The site on this antibiotic biosynthesis monooxygenase from Gammaproteobacteria poses a mixed chemical problem. Its helices and loops set aliphatic and aromatic side chains among many carboxylates and a few arginines and histidines, so a binder has to cover greasy surface without stranding charged groups away from water. Our binder is an antibody Fv. All structures and binding effects here are computed predictions, not laboratory measurements.

The target sequence is: MITRIRQGRTRPGQAGEYEPLLLEHVFPEIAARALSGWLGYELLRRERSHEVEFVTIMHFDDQAALHTFDHLDGSAEGVPPEARTLLAHFDSLSSHYRTVAVRAGGHTT

The starting Fv is: VH: QVQLVQSGAEVKKPGASVKVSCKAFGYNFTKSSMHWVRQAPGQGLEWVGWILVSSGFTNYAQKFQGRVTMTRDTSISTAYMELSRLRSDDTAVYYCARTRLIFPDDQIWGQGTMVTVSS VL: DIQMTQSPSSVSASVGDRVTIACRASESIGKELNWYQQRPGKAPQLLIYAADNLKSGVPSRFSGSGSGTDFTLTINSLQPEDFATYYCQQSWEPPLTFGGGTKLEIK

The predicted pose of the binder on its target:
Amino acid sequence: MITRIRQGRTRPGQAGEYEPLLLEHVFPEIAARALSGWLGYELLRRERSHEVEFVTIMHFDDQAALHTFDHLDGSAEGVPPEARTLLAHFDSLSSHYRTVAVRAGGHTT
Amino acid sequence: QVQLVQSGAEVKKPGASVKVSCKAFGYNFTKSSMHWVRQAPGQGLEWVGWILVSSGFTNYAQKFQGRVTMTRDTSISTAYMELSRLRSDDTAVYYCARTRLIFPDDQIWGQGTMVTVSS
Amino acid sequence: DIQMTQSPSSVSASVGDRVTIACRASESIGKELNWYQQRPGKAPQLLIYAADNLKSGVPSRFSGSGSGTDFTLTINSLQPEDFATYYCQQSWEPPLTFGGGTKLEIK
Repeated sequence: MITRIRQGRTRPGQAGEYEPLLLEHVFPEIAARALSGWLGYELLRRERSHEVEFVTIMHFDDQAALHTFDHLDGSAEGVPPEARTLLAHFDSLSSHYRTVAVRAGGHTT
Repeated sequence: QVQLVQSGAEVKKPGASVKVSCKAFGYNFTKSSMHWVRQAPGQGLEWVGWILVSSGFTNYAQKFQGRVTMTRDTSISTAYMELSRLRSDDTAVYYCARTRLIFPDDQIWGQGTMVTVSS
Repeated sequence: DIQMTQSPSSVSASVGDRVTIACRASESIGKELNWYQQRPGKAPQLLIYAADNLKSGVPSRFSGSGSGTDFTLTINSLQPEDFATYYCQQSWEPPLTFGGGTKLEIK
């Protein structure tokens, strides 16, 4: 399993547009594409004094699934313009990790 | 199948407004962005702006700021572009195009709407 | 605004030729560059996205290259159906500006 991570921080007052952009456009578009080996996502948010930090995390079965996503996405060296207009800072490249372990810590379903 | 169908050709006088519609078929209208691109006769392509269909957030090219308004009606899967204070150099074919944020290869274009501005 | 300079403005070539079209951005856009083909009386069609990724169904004789400010569309072994106008477009930041176009005429 491969984990793909990218960080961004919104311009002041732009989190209210950026978060729905990810939840209502970006991730639904990926899910609707039904890419083999895309396992889903996590979206993290952290408030800061003048910025809101977001971390986007995606999970893939293997390197081949990740490569298929990056090829179709076309944004490996940039961000979509709709997102770029809202960000003060963002990772120019995503970070990729081999996922060594994942454990659920509870008894929930 | 998936398509965008635009309203018919329009002839306007200088100073008038025009509202072009773009109706979507065959996909989830709210999970997309709609771009508007124009092309004057014999000229190149010019980006006008976009609307994020779910939120209604817009971005316009500066030269159209204050004259263009992009809206949508999700109940009928239709996007709109209204251009006011028309001039003769606004004569163009106006295209709508659905794009994806994350998958730029997934594009669908309308057939275009000719807007003619003449005295 | 990011200016997109496209050259040449027109080119005449024969079937089977190799044609190269250049596009230059006024500032770095990474690989956020699209190429479009427009046939007379038709809407534009995407050929290449992210500088060098062919859209599904586009013939392999089309290729793109470049990053930063300098980009190239290449057509290997030109075919009669390739007679069209070609546009580059940056997708780095709004306004999503187009190049001026290159009209490809077949001798």

Binder residues carry H: for the heavy chain or L: for the light chain, and target residues have no prefix. Numbering runs sequentially along each chain. Every round starts from the best design so far, the baseline.

Round 1 makes H:F103E in CDR-H3, where the phenylalanine lies against I30, R33, L35, F69, L72 and D73. The mutation is predicted to hurt binding, and the variant has no reliable placement on the target. Most likely a carboxylate is costly to bury in this largely hydrophobic patch, even with R33 nearby.

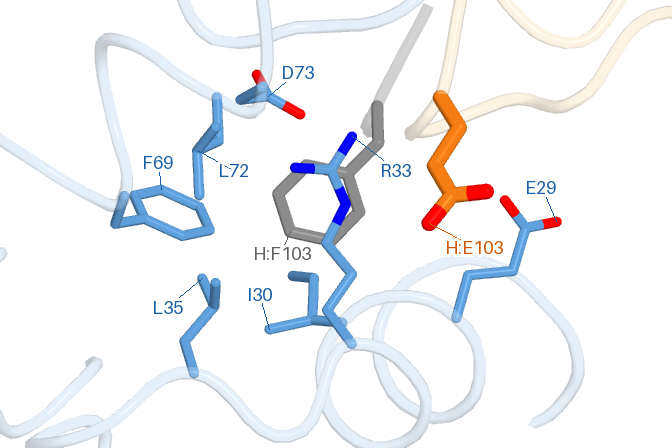
H:F103E beside I30, R33, L35, F69 and L72, with the old side chain gray, the new one orange and target residues blue. Throughout, dashed lines are the polar contacts of just the one model drawn; the text goes by what most predictions agree on, which may be fewer bonds.

Round 2 tries L:L96W in CDR-L3, replacing a leucine that rests on P81. In the predictions, this binder underperforms the baseline. Its bound geometry is uncertain, but an indole may simply be too large for the space next to the proline.

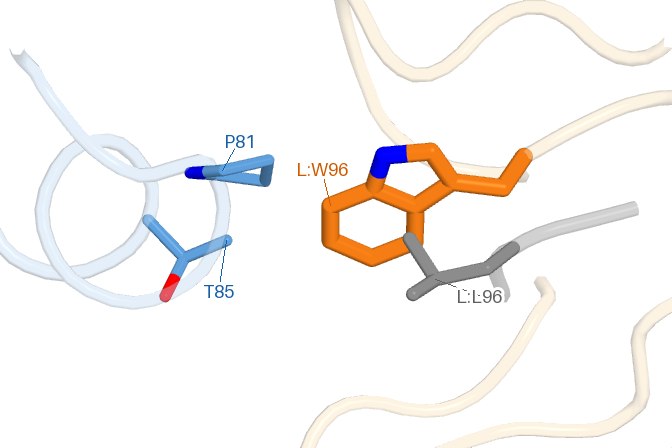
L:L96W with target residues P81 and T85.

Round 3 makes H:L101I in CDR-H3. The leucine contacts L21, H25, V26, E29 and E82, and its backbone hydrogen-bonds to E29. The variant is modelled as an improved binder and becomes the baseline. Isoleucine keeps that bond and the contacts with L21, H25 and E82, trading packing on V26 and E29 for P80, while H:I102 now leans on E29. Since the two residues are isomers, the gain probably comes from shape, with the beta branch suiting this stretch of loop.

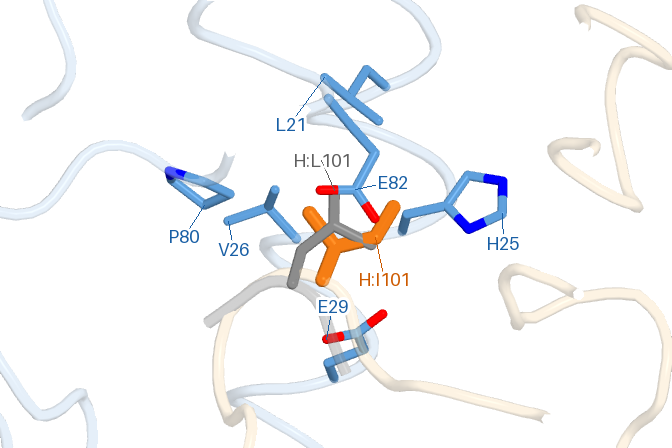
H:L101I among L21, H25, V26, E29, P80 and E82.

Round 4 turns to H:L52T in CDR-H2, where the leucine sits against L21. Swap in threonine and the Fv ends up a weaker binder by prediction. The new side chain only grazes E17 and E82. Some contacts appear elsewhere, including a salt bridge from H:R100 to E29, but H:I102 loses its backbone bond to E29 and H:F103 leaves F69. The smaller, more polar residue seems to change how the whole Fv seats.

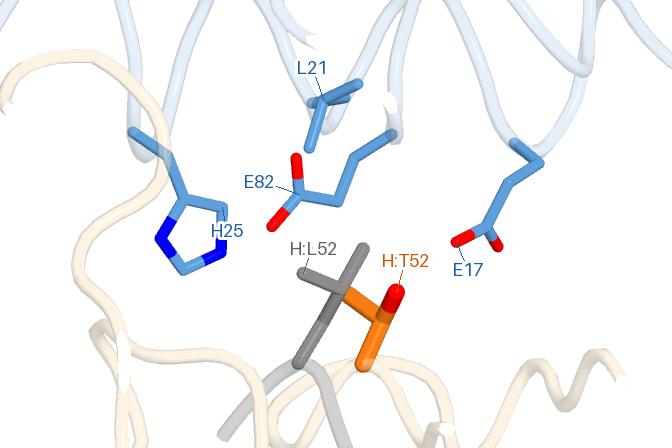
H:L52T with E17, L21, H25 and E82.

Round 5, H:N59G, removes a CDR-H2 side chain that just brushes T85. If this mutation were made, binding would probably be untouched, so the baseline stays. Glycine makes no lasting contact, and a little extra packing elsewhere brings no net gain. The asparagine apparently contributes little.

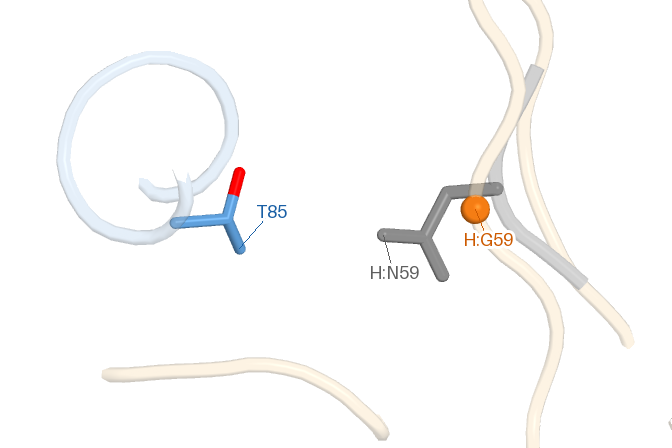
H:N59G near T85.

Round 6 makes H:L52D, again replacing the leucine that meets L21. The variant's affinity is estimated to be far lower than the baseline's, and no convincing complex emerges. Aspartate removes hydrophobic surface and puts a negative charge near E82, which could explain why it fares worse than neutral threonine.

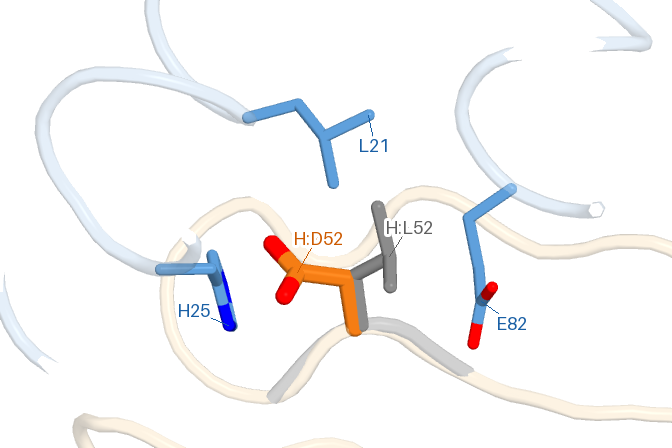
H:L52D laid onto the earlier design's pose, with L21, H25 and E82.

Round 7 tests H:S33K in CDR-H1, where the serine makes only glancing contact with E82. The mutation is predicted to hurt binding badly, leaving no dependable pose. Lysine could in principle pair with the glutamate, but there is probably no room here for so long a side chain.

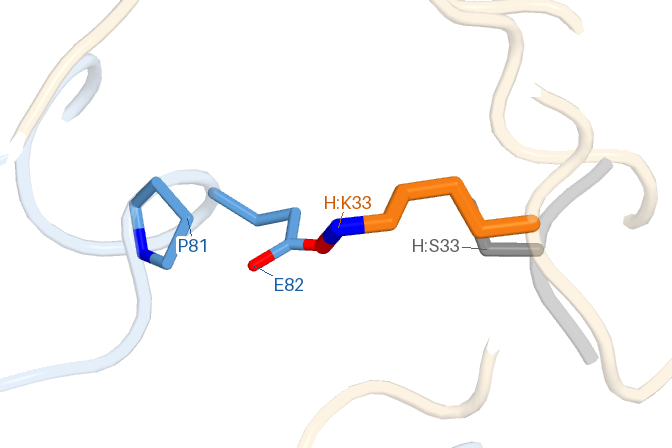
H:S33K next to P81 and E82.

Round 8 combines H:I101L+L:Y49L. The isoleucine contacts L21, H25, P80 and E82, with its backbone bonded to E29, and the framework tyrosine skims H71, L72 and G74. The computed binder falls far short of the baseline and cannot be placed with confidence. Undoing round 3 presumably explains part of the loss. Removing the tyrosine may add to it, but that mutation is not tested alone.

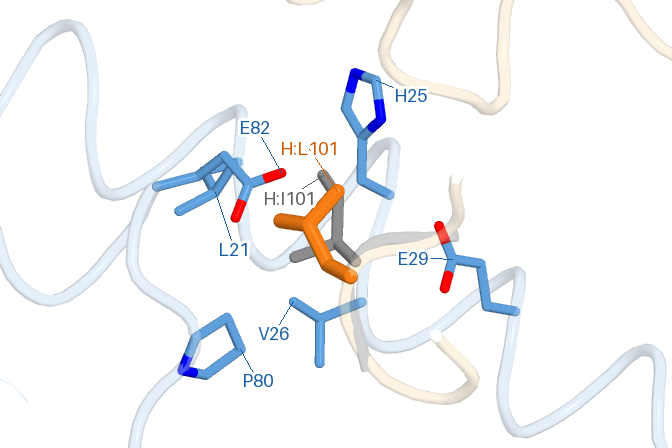
H:I101L with L21, H25, V26, E29, P80 and E82.

Round 9 makes H:W50V in CDR-H2, taking away an indole that covers P81 and E82. The variant is modelled as equivalent to the baseline and is not kept. Valine has no steady hold on the target, and both H:L52 and H:I101 leave L21. However, L:P94 reaches P81 and H:L52 reaches H25, so neighbouring residues may be compensating.

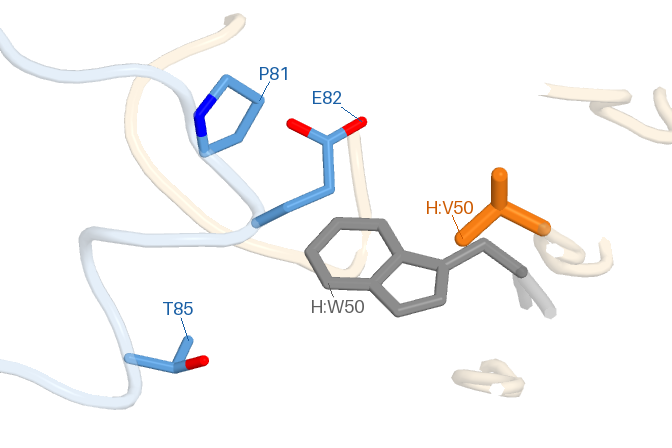
H:W50V with P81, E82 and T85.

Round 10 tries H:P104L in CDR-H3, where the proline lightly touches L72 and D73. With leucine swapped in, the Fv is expected to bind much like the baseline, and proline stays. The leucine settles against G74, but this and the small packing gains elsewhere may only offset the loss of proline's rigidity.

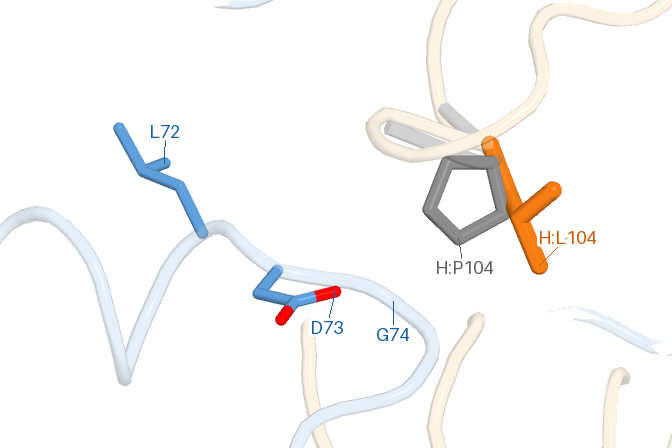
H:P104L alongside L72, D73 and G74.

Round 11 makes H:L52Y+L:A50L, enlarging both the leucine on L21 and a CDR-L2 alanine on G74. If both mutations were made, binding would probably be severely compromised. There is no trustworthy pose to inspect. Crowding is plausible at either site, and we cannot say which is responsible.

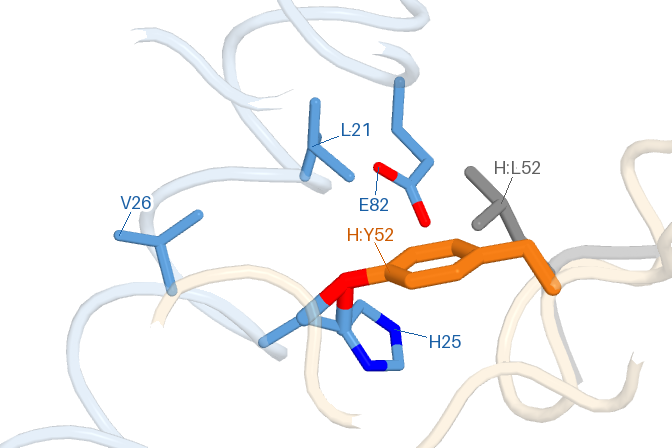
H:L52Y with L21, H25, V26 and E82.

Round 12 makes H:R100Y in CDR-H3, where the arginine lies along E29. Affinity is estimated to be close to that of the baseline, which stands. Tyrosine lies against E29 too, and the other contacts are unchanged. That suggests the arginine's charge earns little, despite its acidic neighbour.

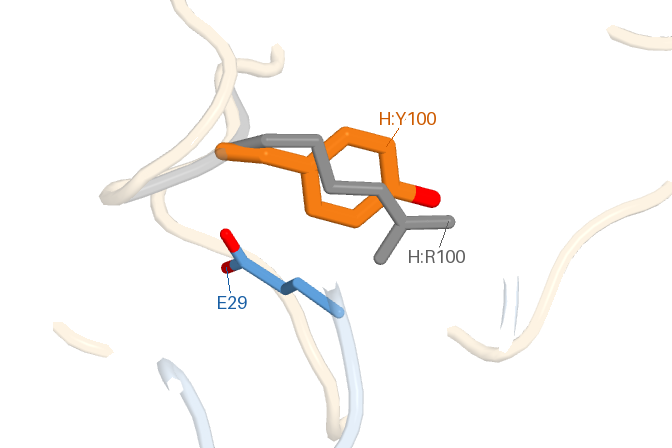
H:R100Y beside E29.

Round 13, H:R100G, removes that same side chain from E29 altogether. This is predicted to help binding greatly, and the variant becomes the baseline. Glycine hardly touches E29, but H:I102 gains a backbone-to-backbone hydrogen bond with G74. H:S55 takes over hydrogen bonding to H25 from H:S54, and H:L52 and H:I101 let go of L21. Since two large residues behave alike here, the likely explanation is that glycine's small size or backbone freedom lets CDR-H3 seat better.

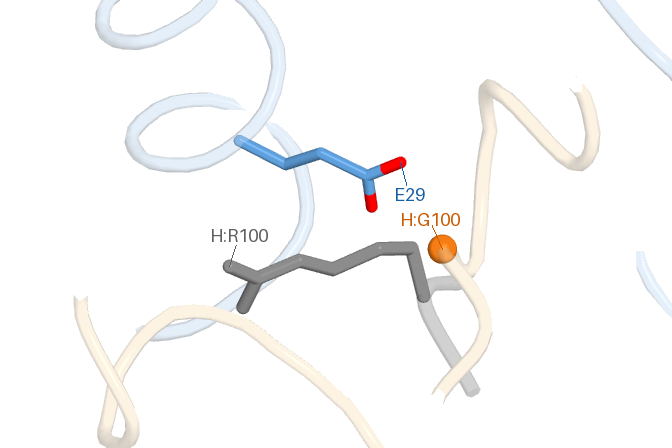
H:R100G beside E29.

Round 14 pairs H:F57H+H:F103L. The first phenylalanine, in CDR-H2, rests on E17. The second now contacts E29, I30, R33, F69 and L72, and bonds to E29 through its backbone. The binder is computed to underperform the baseline by a wide margin, with no well-defined complex. Loss of the H:F103 ring would fit round 1, although the two mutations cannot be separated.

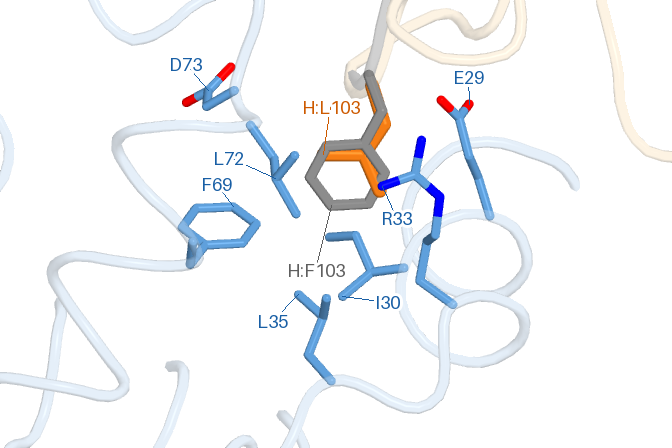
H:F103L among E29, I30, R33, L35, F69, L72 and D73.

Round 15 makes H:V53P+H:S55R in CDR-H2. The valine just reaches H25, while the serine lies against it and hydrogen-bonds to it through both side chain and backbone. The variant is modelled as an improved binder and is carried forward. Arginine stretches over P20 and E24 and forms a salt bridge with E24, while proline still only brushes H25. The backbones of H:T30, H:K31 and H:S54 gain hydrogen bonds to H25, and H:I102 loses contact with D73. The charge pair and a stiffer loop could both contribute, but neither mutation is tested alone.

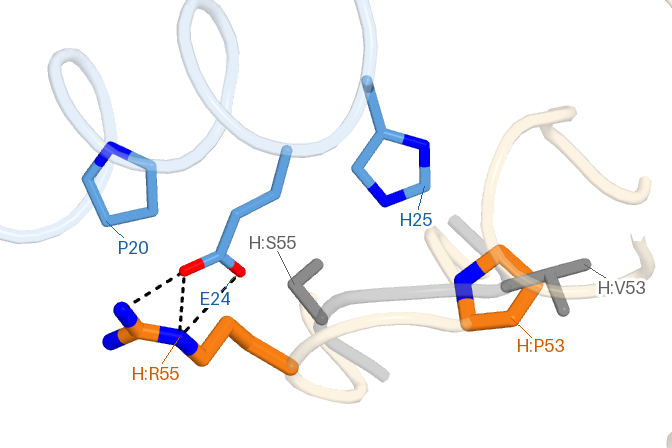
H:V53P+H:S55R with P20, E24 and H25.

The best design overall is therefore H:V53P+H:S55R+H:R100G+H:L101I, with the light chain unchanged. It is predicted to bind far better than the start, and its interface is modelled with confidence.

Its sequence is: VH: QVQLVQSGAEVKKPGASVKVSCKAFGYNFTKSSMHWVRQAPGQGLEWVGWILPSRGFTNYAQKFQGRVTMTRDTSISTAYMELSRLRSDDTAVYYCARTGIIFPDDQIWGQGTMVTVSS VL: DIQMTQSPSSVSASVGDRVTIACRASESIGKELNWYQQRPGKAPQLLIYAADNLKSGVPSRFSGSGSGTDFTLTINSLQPEDFATYYCQQSWEPPLTFGGGTKLEIK

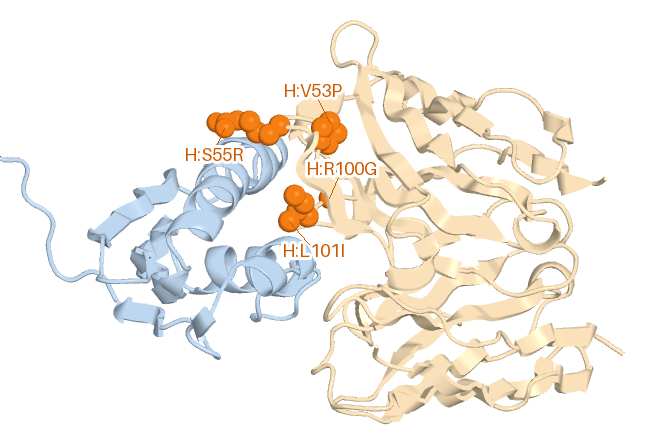
The whole final complex, with the target pale blue, the binder pale orange and side chains that differ from the start as orange spheres.

For this target, the predictions favor a CDR-H3 that offers hydrophobic side chains to the surface and backbone hydrogen bonds to E29 and G74. That means isoleucine at H:101 against H25, P80 and E82, H:I102 against V26, I30 and F69, and the H:F103 ring in the patch formed by I30, L35, F69 and L72, all preceded by glycine at H:100. In CDR-H2 they favor leucine at H:52, and proline at H:53 together with an arginine at H:55 that reaches E24. The final model also has salt bridges from H:D105 to R33 and from L:E32 to R84, though no round tests them.

The predictions tolerate valine at H:50, glycine at H:59 and leucine at H:104, without gain. They disfavor carboxylates at H:52 or H:103, threonine at H:52, lysine at H:33 and tryptophan at L:96, as well as enlarging H:52 and L:50 together. On this acidic surface, added positive charge appears useful only where the side chain has room to reach its partner.